# Minibinder designs against a YCII-related domain-containing protein

The target was a YCII-related domain-containing protein from the Terrabacteria group.

Target sequence: MLMICVAEGVELSPEEVVESDRRMTAWLEDTIGRGVNLHGGRLRPVSSATTVRARKGELLVTDGPFAETKEQIAGYDVIECPHLDQAIEVASRHPVARFGCIEVRPFVDSEQAMPRRPLEVAGWARAMAPEGEGQGS

Starting binder: PLHIEDLSKEQILDLARDIIKAIGRENLPKDFAMNIILNGRVVIALIYDEDGNRYDYLFYIKQ

Predicted structure:
Amino acid sequence: MLMICVAEGVELSPEEVVESDRRMTAWLEDTIGRGVNLHGGRLRPVSSATTVRARKGELLVTDGPFAETKEQIAGYDVIECPHLDQAIEVASRHPVARFGCIEVRPFVDSEQAMPRRPLEVAGWARAMAPEGEGQGS
Amino acid sequence: PLHIEDLSKEQILDLARDIIKAIGRENLPKDFAMNIILNGRVVIALIYDEDGNRYDYLFYIKQ
């Protein structure tokens, strides 16, 4: 998966928004046309987040995010590539890479080991237990 | 698509319990905070420990 991250407070001019949208459309058409991009979506703003807290064996729900961050997860794309370097090449061409960052992350299988390390850009994919490589189909 | 804002507090707690079960409670800090991003079949769990370190878990819900 590509996690699309944008810094809080990044402002694009109207012209930059239009150009970013055009580049996004081209990137999507290219990656979908080559069968690399399986699907994607835009995530809602951080202000609509909800926090679940575990304290002394109890779960509590509060509105809003737990922490303010410089970069927010704005969207995602599910991609399928044979190797990590190809996924990085696809990510490097994403329009948001020019003003944000793109994290290349494998999905967690319910039977796979879970990451317990602090997240770093790019480094997180190396720390994940490998998902089973596609055996064709 | 289903989003976290569409869920009641009880449904959010149930989803959080399912996420915790999938991660394994022994693999999580005793005390933690979780933000859940839900978009259709994609679930992103952002787990924060007491020191503020973030561990992200990504799940794909089968149809």

All structures and binding outcomes here were computational predictions, and none was measured.

## Asn53 to Trp and Leu58 to Met

Editing binder Asn53 to Trp and Leu58 to Met gave a design that ranked worse than the start. Both sat in the third strand, where Leu58 had rested against target Met1, Met3 and Phe107, while Asn53 had no consistent partner. The new complex could not be modelled reliably, and neither edit could be blamed alone. The start remained the working design.

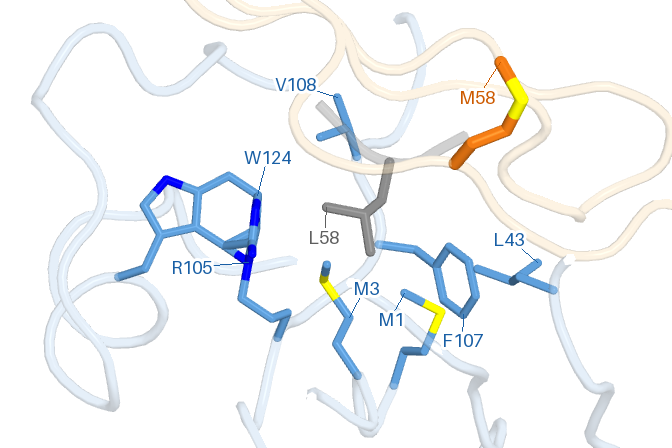
Leu58 to Met, overlaid on the earlier pose near target Met1, Met3 and Phe107, with the old side chain gray, the new one orange and target residues blue. Here and below, any dashes link polar atoms that lie close in one sampled model; the discussion ignores those that don't recur across predictions.

## Met34 to Arg and Ile36 to Tyr

With Met34 to Arg and Ile36 to Tyr, the design ranked worse. In the binder's first strand, Met34 had paired backbone to backbone with target Val52, whereas Ile36 made no lasting contact. No dependable pose emerged, so disruption of that pairing was only a possible explanation.

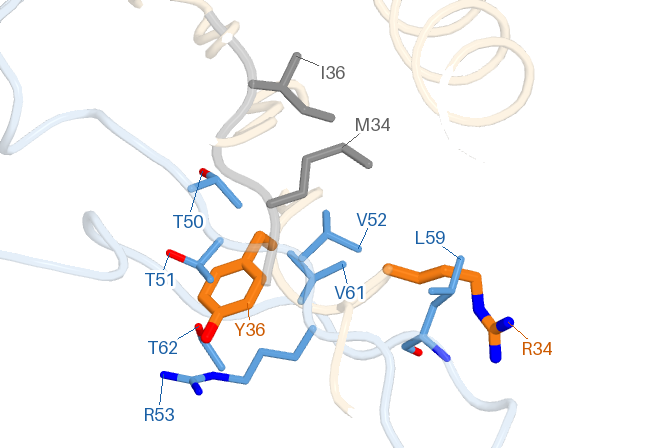
Met34 to Arg and Ile36 to Tyr, overlaid on the earlier pose beside target Thr50, Thr51 and Val52.

## Asp56 to Glu and Leu58 to Phe

Asp56 to Glu and Leu58 to Phe left the ranking about the same. Binder Glu56 preserved the salt bridge to target Arg105, while Phe58 still met target Met1 and Phe107 and exchanged Met3 for Val78. The pose moved, with contacts gained and lost elsewhere. Keeping an acid and a hydrophobic residue here appeared tolerable, but the edits were not retained.

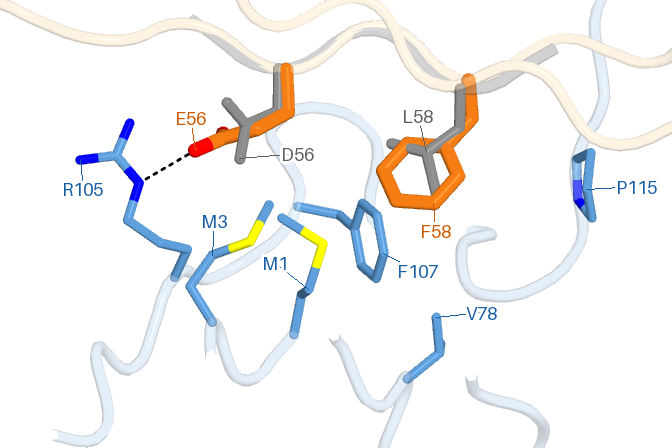
Asp56 to Glu and Leu58 to Phe near target Met1, Val78, Arg105 and Phe107, with the old binder overlaid on the new pose.

## Ala16 to Trp and Leu58 to Val

The design carrying Ala16 to Trp and Leu58 to Val ranked worse. Ala16, in the binder's helix, had sat against target Val52. Tryptophan may have crowded that spot, or the shorter valine may have covered target Met1, Met3 and Phe107 poorly. The binder's placement was too uncertain to tell.

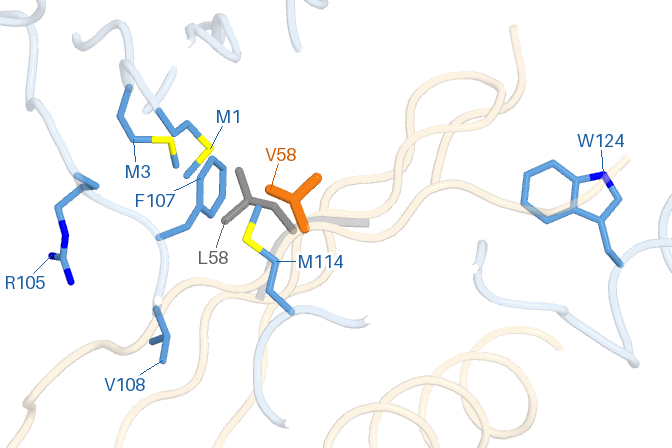
Leu58 to Val near target Met1, Met3 and Phe107.

## Glu5 to Asp and Phe32 to Ala

The ranking was essentially unchanged by Glu5 to Asp and Phe32 to Ala. The shorter loop acid still touched target Arg44 but lost its salt bridge. In the first strand, Ala32 gave up packing against target Ala54 yet kept the backbone hydrogen bond, suggesting that strand pairing did not need the ring. The working design stayed as it was.

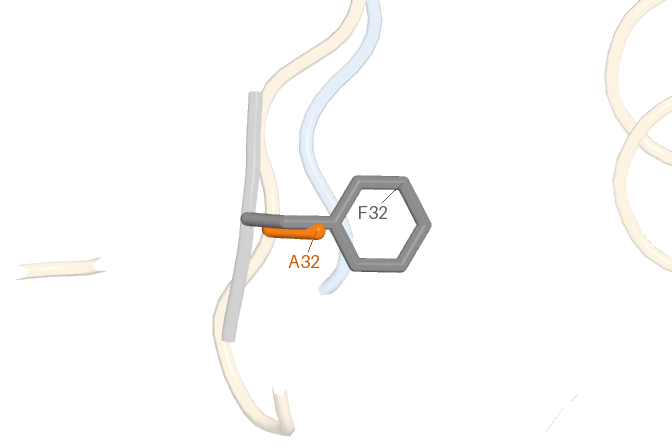
Phe32 to Ala, with the old binder overlaid on the new pose and no target residue near enough to draw.

## Lys9 to Arg and Asn39 to His

Lys9 to Arg with Asn39 to His ranked about level with the working design. From the helix, Arg9 added a hydrogen bond to the backbone of target Val61. Binder His39, in the first strand, stayed against target Leu43 and both packed against and hydrogen-bonded to target Tyr76. These additions brought no clear predicted benefit, and the edits were dropped.

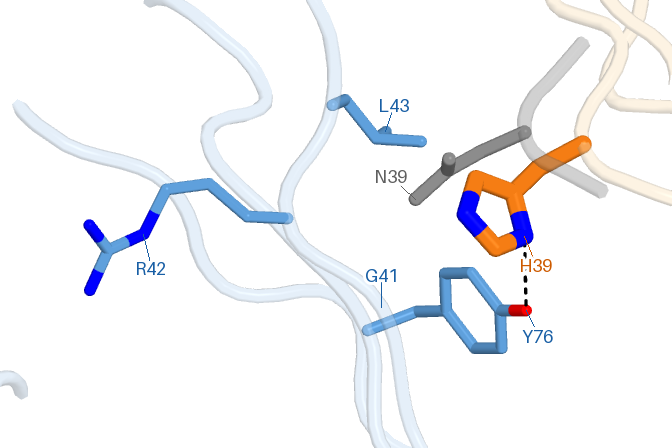
Binder Asn39 to His beside target Leu43 and Tyr76.

## Leu46 to Met

Leu46 to Met made little difference to the ranking and was not kept. Either hydrophobic side chain reached target Ile73 from the second strand, which probably explained the tolerance. The binder also shifted, bringing its Ile61 against target Trp124.

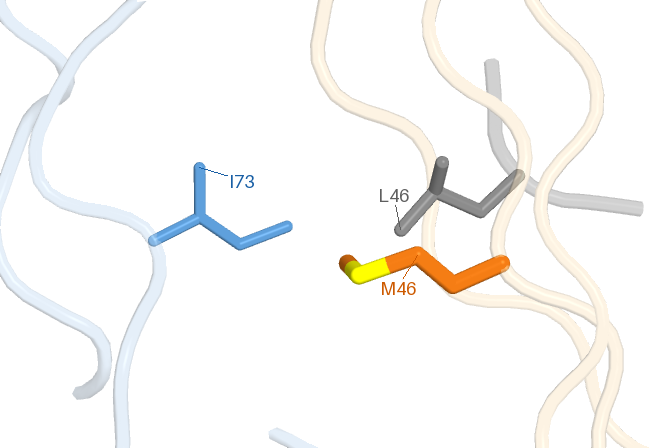
Leu46 to Met beside target Ile73.

## Leu13 to Ile and Leu46 to Trp

Combining Leu13 to Ile with Leu46 to Trp produced no real change in rank. The helix still met target Leu59 and Val61 through Ile13, and Trp46 lay against target Ile73 in an adjusted pose. Binder position 46 thus seemed to accept hydrophobic residues of quite different sizes. Neither edit was carried forward.

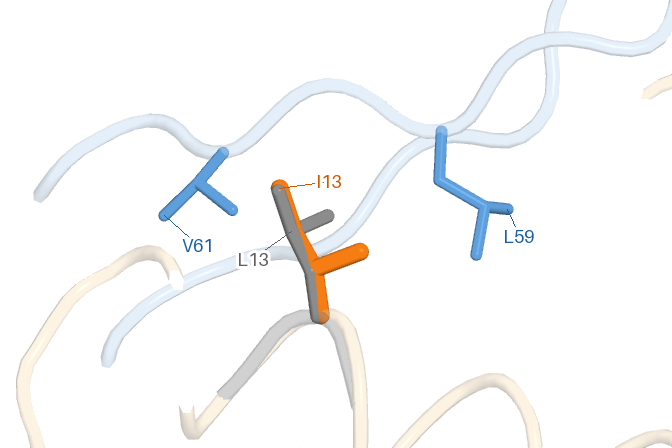
Leu13 to Ile beside target Leu59 and Val61, with the old binder overlaid on the new pose.

## Tyr48 to Leu and Tyr57 to Val

After Tyr48 to Leu and Tyr57 to Val, the design ranked about the same and was set aside. Leu48 maintained the second strand's contact with target Phe66, and binder Asn35 and Leu46 joined it as the pose moved, perhaps compensating for the missing ring. Binder position 57 only grazed the target in either form.

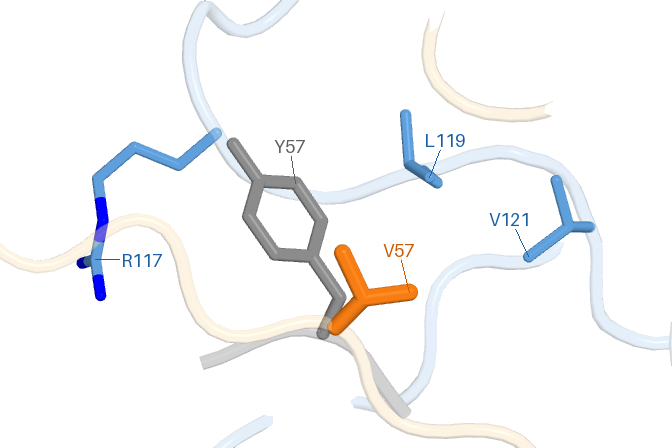
Tyr57 to Val near target Arg117, Leu119 and Val121, with the old binder overlaid on the new pose.

## Asp31 to Glu

Asp31 to Glu ranked far better and became the working design. This loop residue, just before the first strand, stayed against target Arg55 but lost its hydrogen bond to the backbone of target Lys56, so local contacts did not explain the gain.

The pose changed, however. In the binder's helix, Asp14 now hydrogen-bonded to target Trp124, Asp18 bonded to the backbone of target Ala122, and Ile19 met target Leu119. Binder Asp56 also no longer sat close to the like-charged target Glu103. The benefit plausibly came from engaging the target's C-terminal region and easing that repulsion.

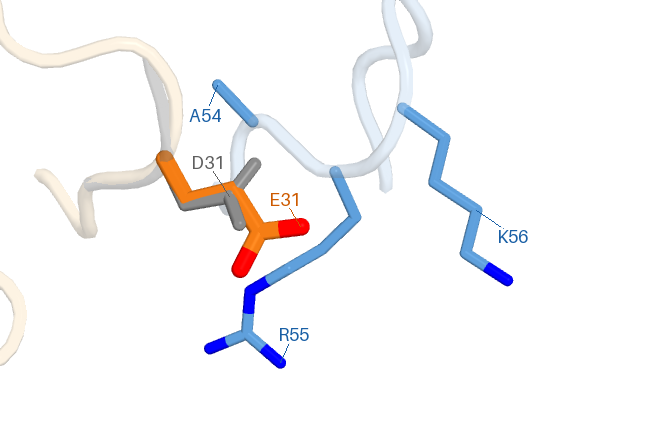
Asp31 to Glu beside target Ala54, Arg55 and Lys56, with the old binder overlaid on the new pose.

## Lys9 to His and Arg54 to Val

With Lys9 to His and Arg54 to Val, the design ranked far worse. In the working design, Lys9 touched target Val61 and formed a salt bridge with target Asp63. Arg54, in the third strand, lay against target Met3 and Arg105 and paired with Glu103. The edited binder had no reliable placement. Removing both charges or introducing a short, branched valine could have contributed.

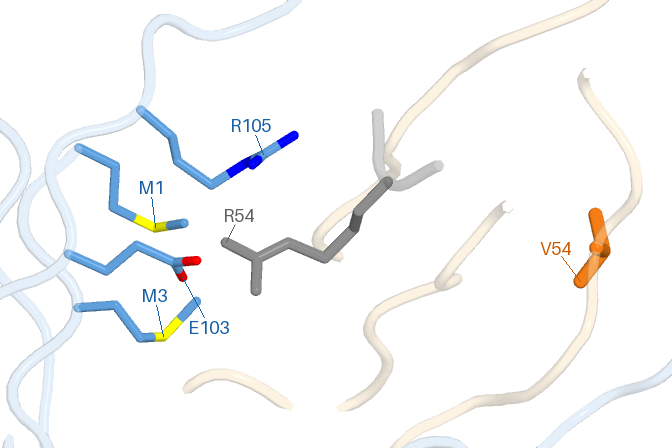
Arg54 to Val, overlaid on the earlier pose near target Met3, Glu103 and Arg105.

## Glu5 to Asp and Arg54 to Gln

Glu5 to Asp together with Arg54 to Gln ranked better, and both entered the working design. This time Asp5 kept the salt bridge to target Arg44. Gln54 lost contact with target Met3 and Glu103, but retained the backbone hydrogen bond to target Arg105 without placing a positive charge beside it. Binder Phe32 also gained a backbone hydrogen bond to target Arg55. Reduced repulsion may have helped, although neither edit was tested alone.

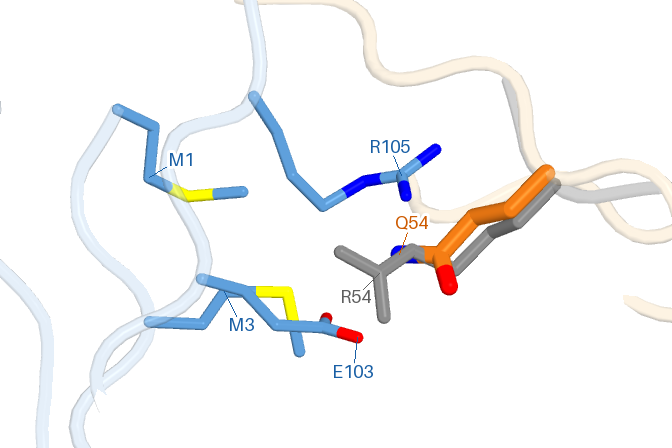
Arg54 to Gln near target Met3, Glu103 and Arg105.

## Ala22 to Trp and Lys62 to Pro

The design with Ala22 to Trp and Lys62 to Pro ranked better, and both edits were kept. Where Ala22 in the helix had scarcely reached target Leu119, tryptophan covered Leu119 and Val121 and hydrogen-bonded to the backbone of target Glu120. Near the binder's end, Pro62 rested on target Leu119 but gave up lysine's polar contacts, including a salt bridge to Glu120.

Binder Leu15, Asp18 and Leu38 also gained contacts with target Trp124, while binder Leu7 left it and Ile19 and Val43 left target Leu119. The new packing seemed to outweigh the losses, though the credit could not be divided between the edits.

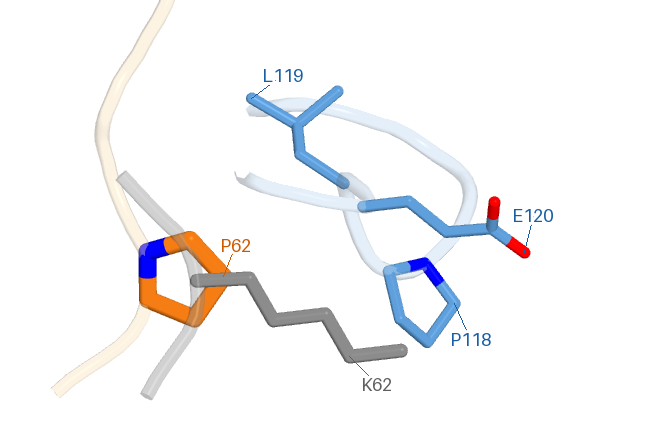
Lys62 to Pro beside target Pro118, Leu119 and Glu120.

## Tyr48 to Gln

Tyr48 to Gln ranked worse than the working design. Glutamine still reached target Phe66, but a polar amide was probably a poorer partner for that ring. Farther away, binder Asp18 lost its hydrogen bond to target Trp124.

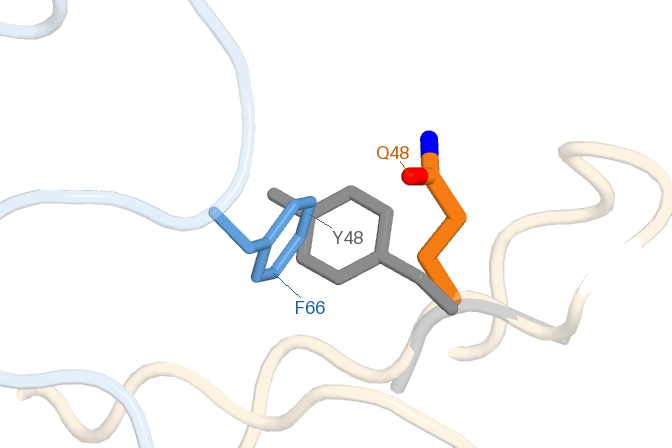
Tyr48 to Gln beside target Phe66.

## Tyr48 to Met

Changing Tyr48 to Met also ranked worse. Contact with target Phe66 survived, but binder Trp22 parted from target Val121, and binder Leu38 from target Trp124. Hydrophobicity alone seemed insufficient in this design. Leucine had been tolerated earlier, alongside another edit and in a different pose, so the preference for tyrosine may have depended on context.

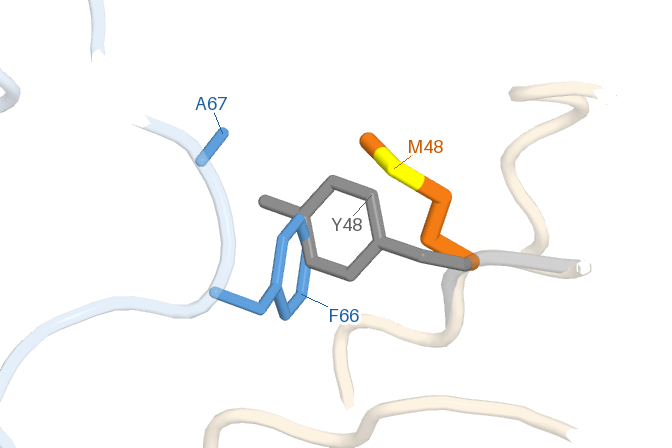
Tyr48 to Met beside target Phe66 and Ala67.

## Glu31 to Asp and Ala33 to Pro

Glu31 to Asp and Ala33 to Pro gave a design that ranked worse. Asp31 recovered its hydrogen bond to the backbone of target Lys56 but left target Arg55, which also lost its bond to binder Phe32. Pro33 still touched target Phe66. Either undoing the earlier edit or putting proline, a poor strand former, into the first strand could have been responsible.

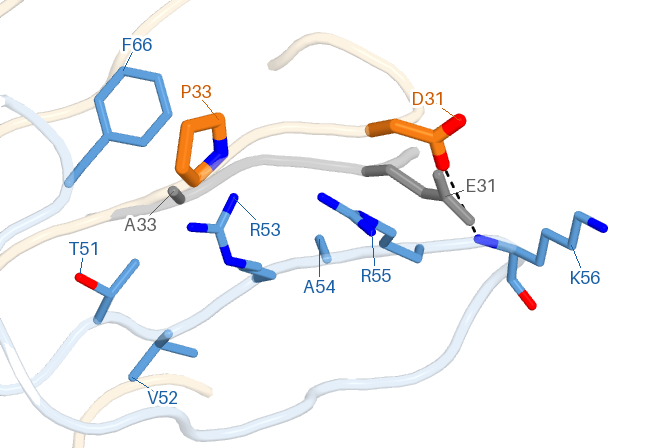
Glu31 to Asp and Ala33 to Pro near target Arg55, Lys56 and Phe66.

## Phe59 to Ser

With Phe59 to Ser, the design ranked far worse. The third-strand phenylalanine had leaned on target Leu119, and with serine the complex could not be predicted with confidence. A small polar residue likely removed hydrophobic support for that contact, and possibly for the binder's own fold.

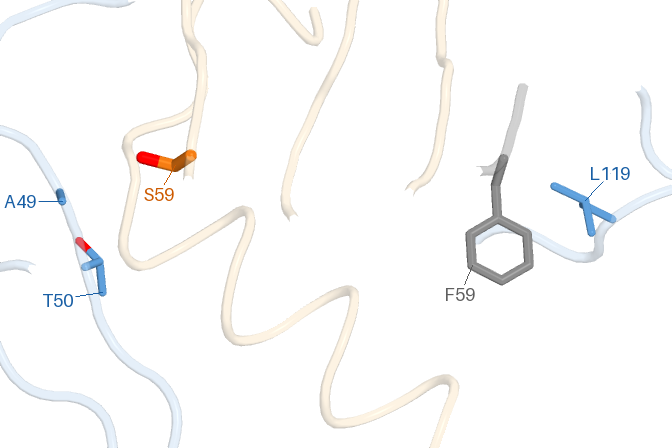
Phe59 to Ser, overlaid on the earlier pose near target Ala49, Thr50 and Leu119.

## Met34 to Val and Ile44 to Trp

Met34 to Val combined with Ile44 to Trp ranked far worse. Met34 had paired with target Val52, while Ile44 in the second strand had nestled among target Met1, Tyr76 and Phe107. Tryptophan may have overfilled that space, but with paired edits and no trustworthy pose, the cause stayed unresolved.

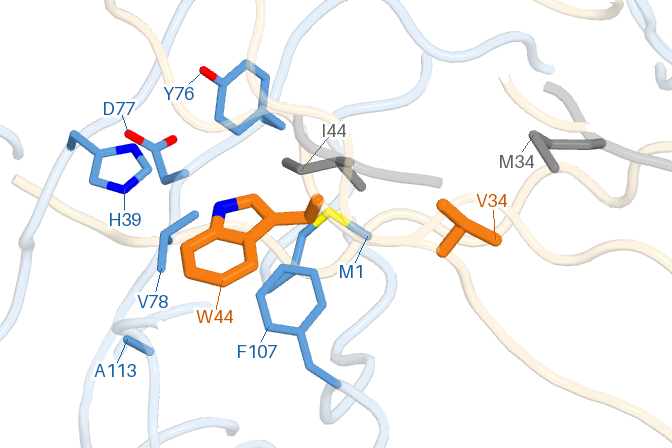
Met34 to Val and Ile44 to Trp, overlaid on the earlier pose with target Met1, Tyr76 and Phe107.

## Arg25 to Met and Met34 to Trp

The design bearing Arg25 to Met and Met34 to Trp ranked far worse. Loop position 25 lost only a glancing contact with target Ala54, and Trp34 kept the backbone bond to target Val52 while adding packing there. The contacts did not account for the drop.

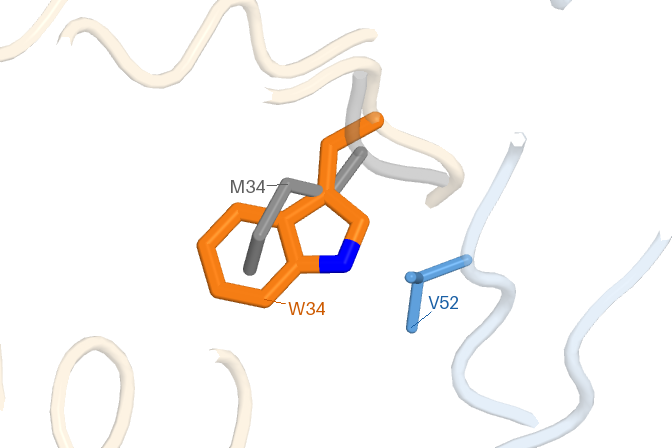
Met34 to Trp beside target Val52.

## The resulting design

The best design carried Glu5 to Asp, Ala22 to Trp, Asp31 to Glu, Arg54 to Gln and Lys62 to Pro. It ranked far better than the start, and its interface was predicted with confidence.

Final binder: PLHIDDLSKEQILDLARDIIKWIGRENLPKEFAMNIILNGRVVIALIYDEDGNQYDYLFYIPQ

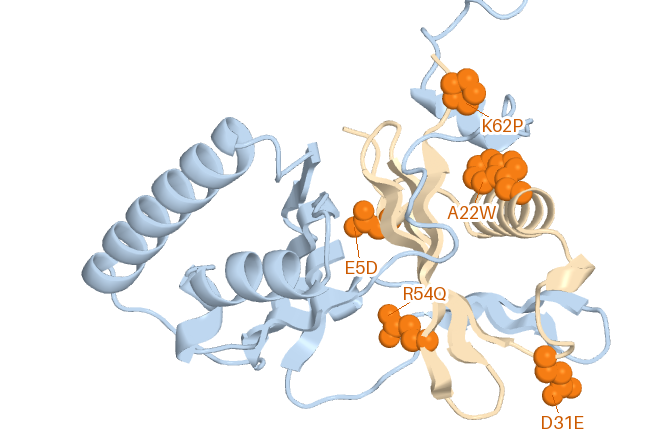
The whole final complex, with the target pale blue, the binder pale orange and side chains that differ from the start as orange spheres.

## What the predictions favored

The predictions favored a binder strand paired with the target's, using the backbone at positions 32 and 34 to meet target Ala54 and Val52. Glutamate at binder position 31 was the only edit shown to help by itself. Alongside, binder Leu13, Ile20 and a small Ala16 covered target Val52, Leu59 and Val61.

Hydrophobic side chains carried much of the remaining modelled interface: binder Ile44 among target Met1, Tyr76 and Phe107, binder Leu58 on Phe107, and an aromatic Tyr48 on target Phe66. The higher-ranked designs also engaged the target's C-terminal region, ultimately with binder Trp22, Phe59 and Pro62 around target Leu119, and binder Leu15, Asp18 and Leu38 at target Trp124. The favored charge pattern put acids at binder positions 5 and 56, facing target Arg44 and Arg105, and a neutral glutamine at 54.

The predictions argued against serine at binder position 59 and against glutamine or methionine at 48. Replacing Met34, placing tryptophan at 16 or 44, putting proline at 33, and combining histidine at 9 with valine at 54 also looked risky, although that evidence came only from paired edits.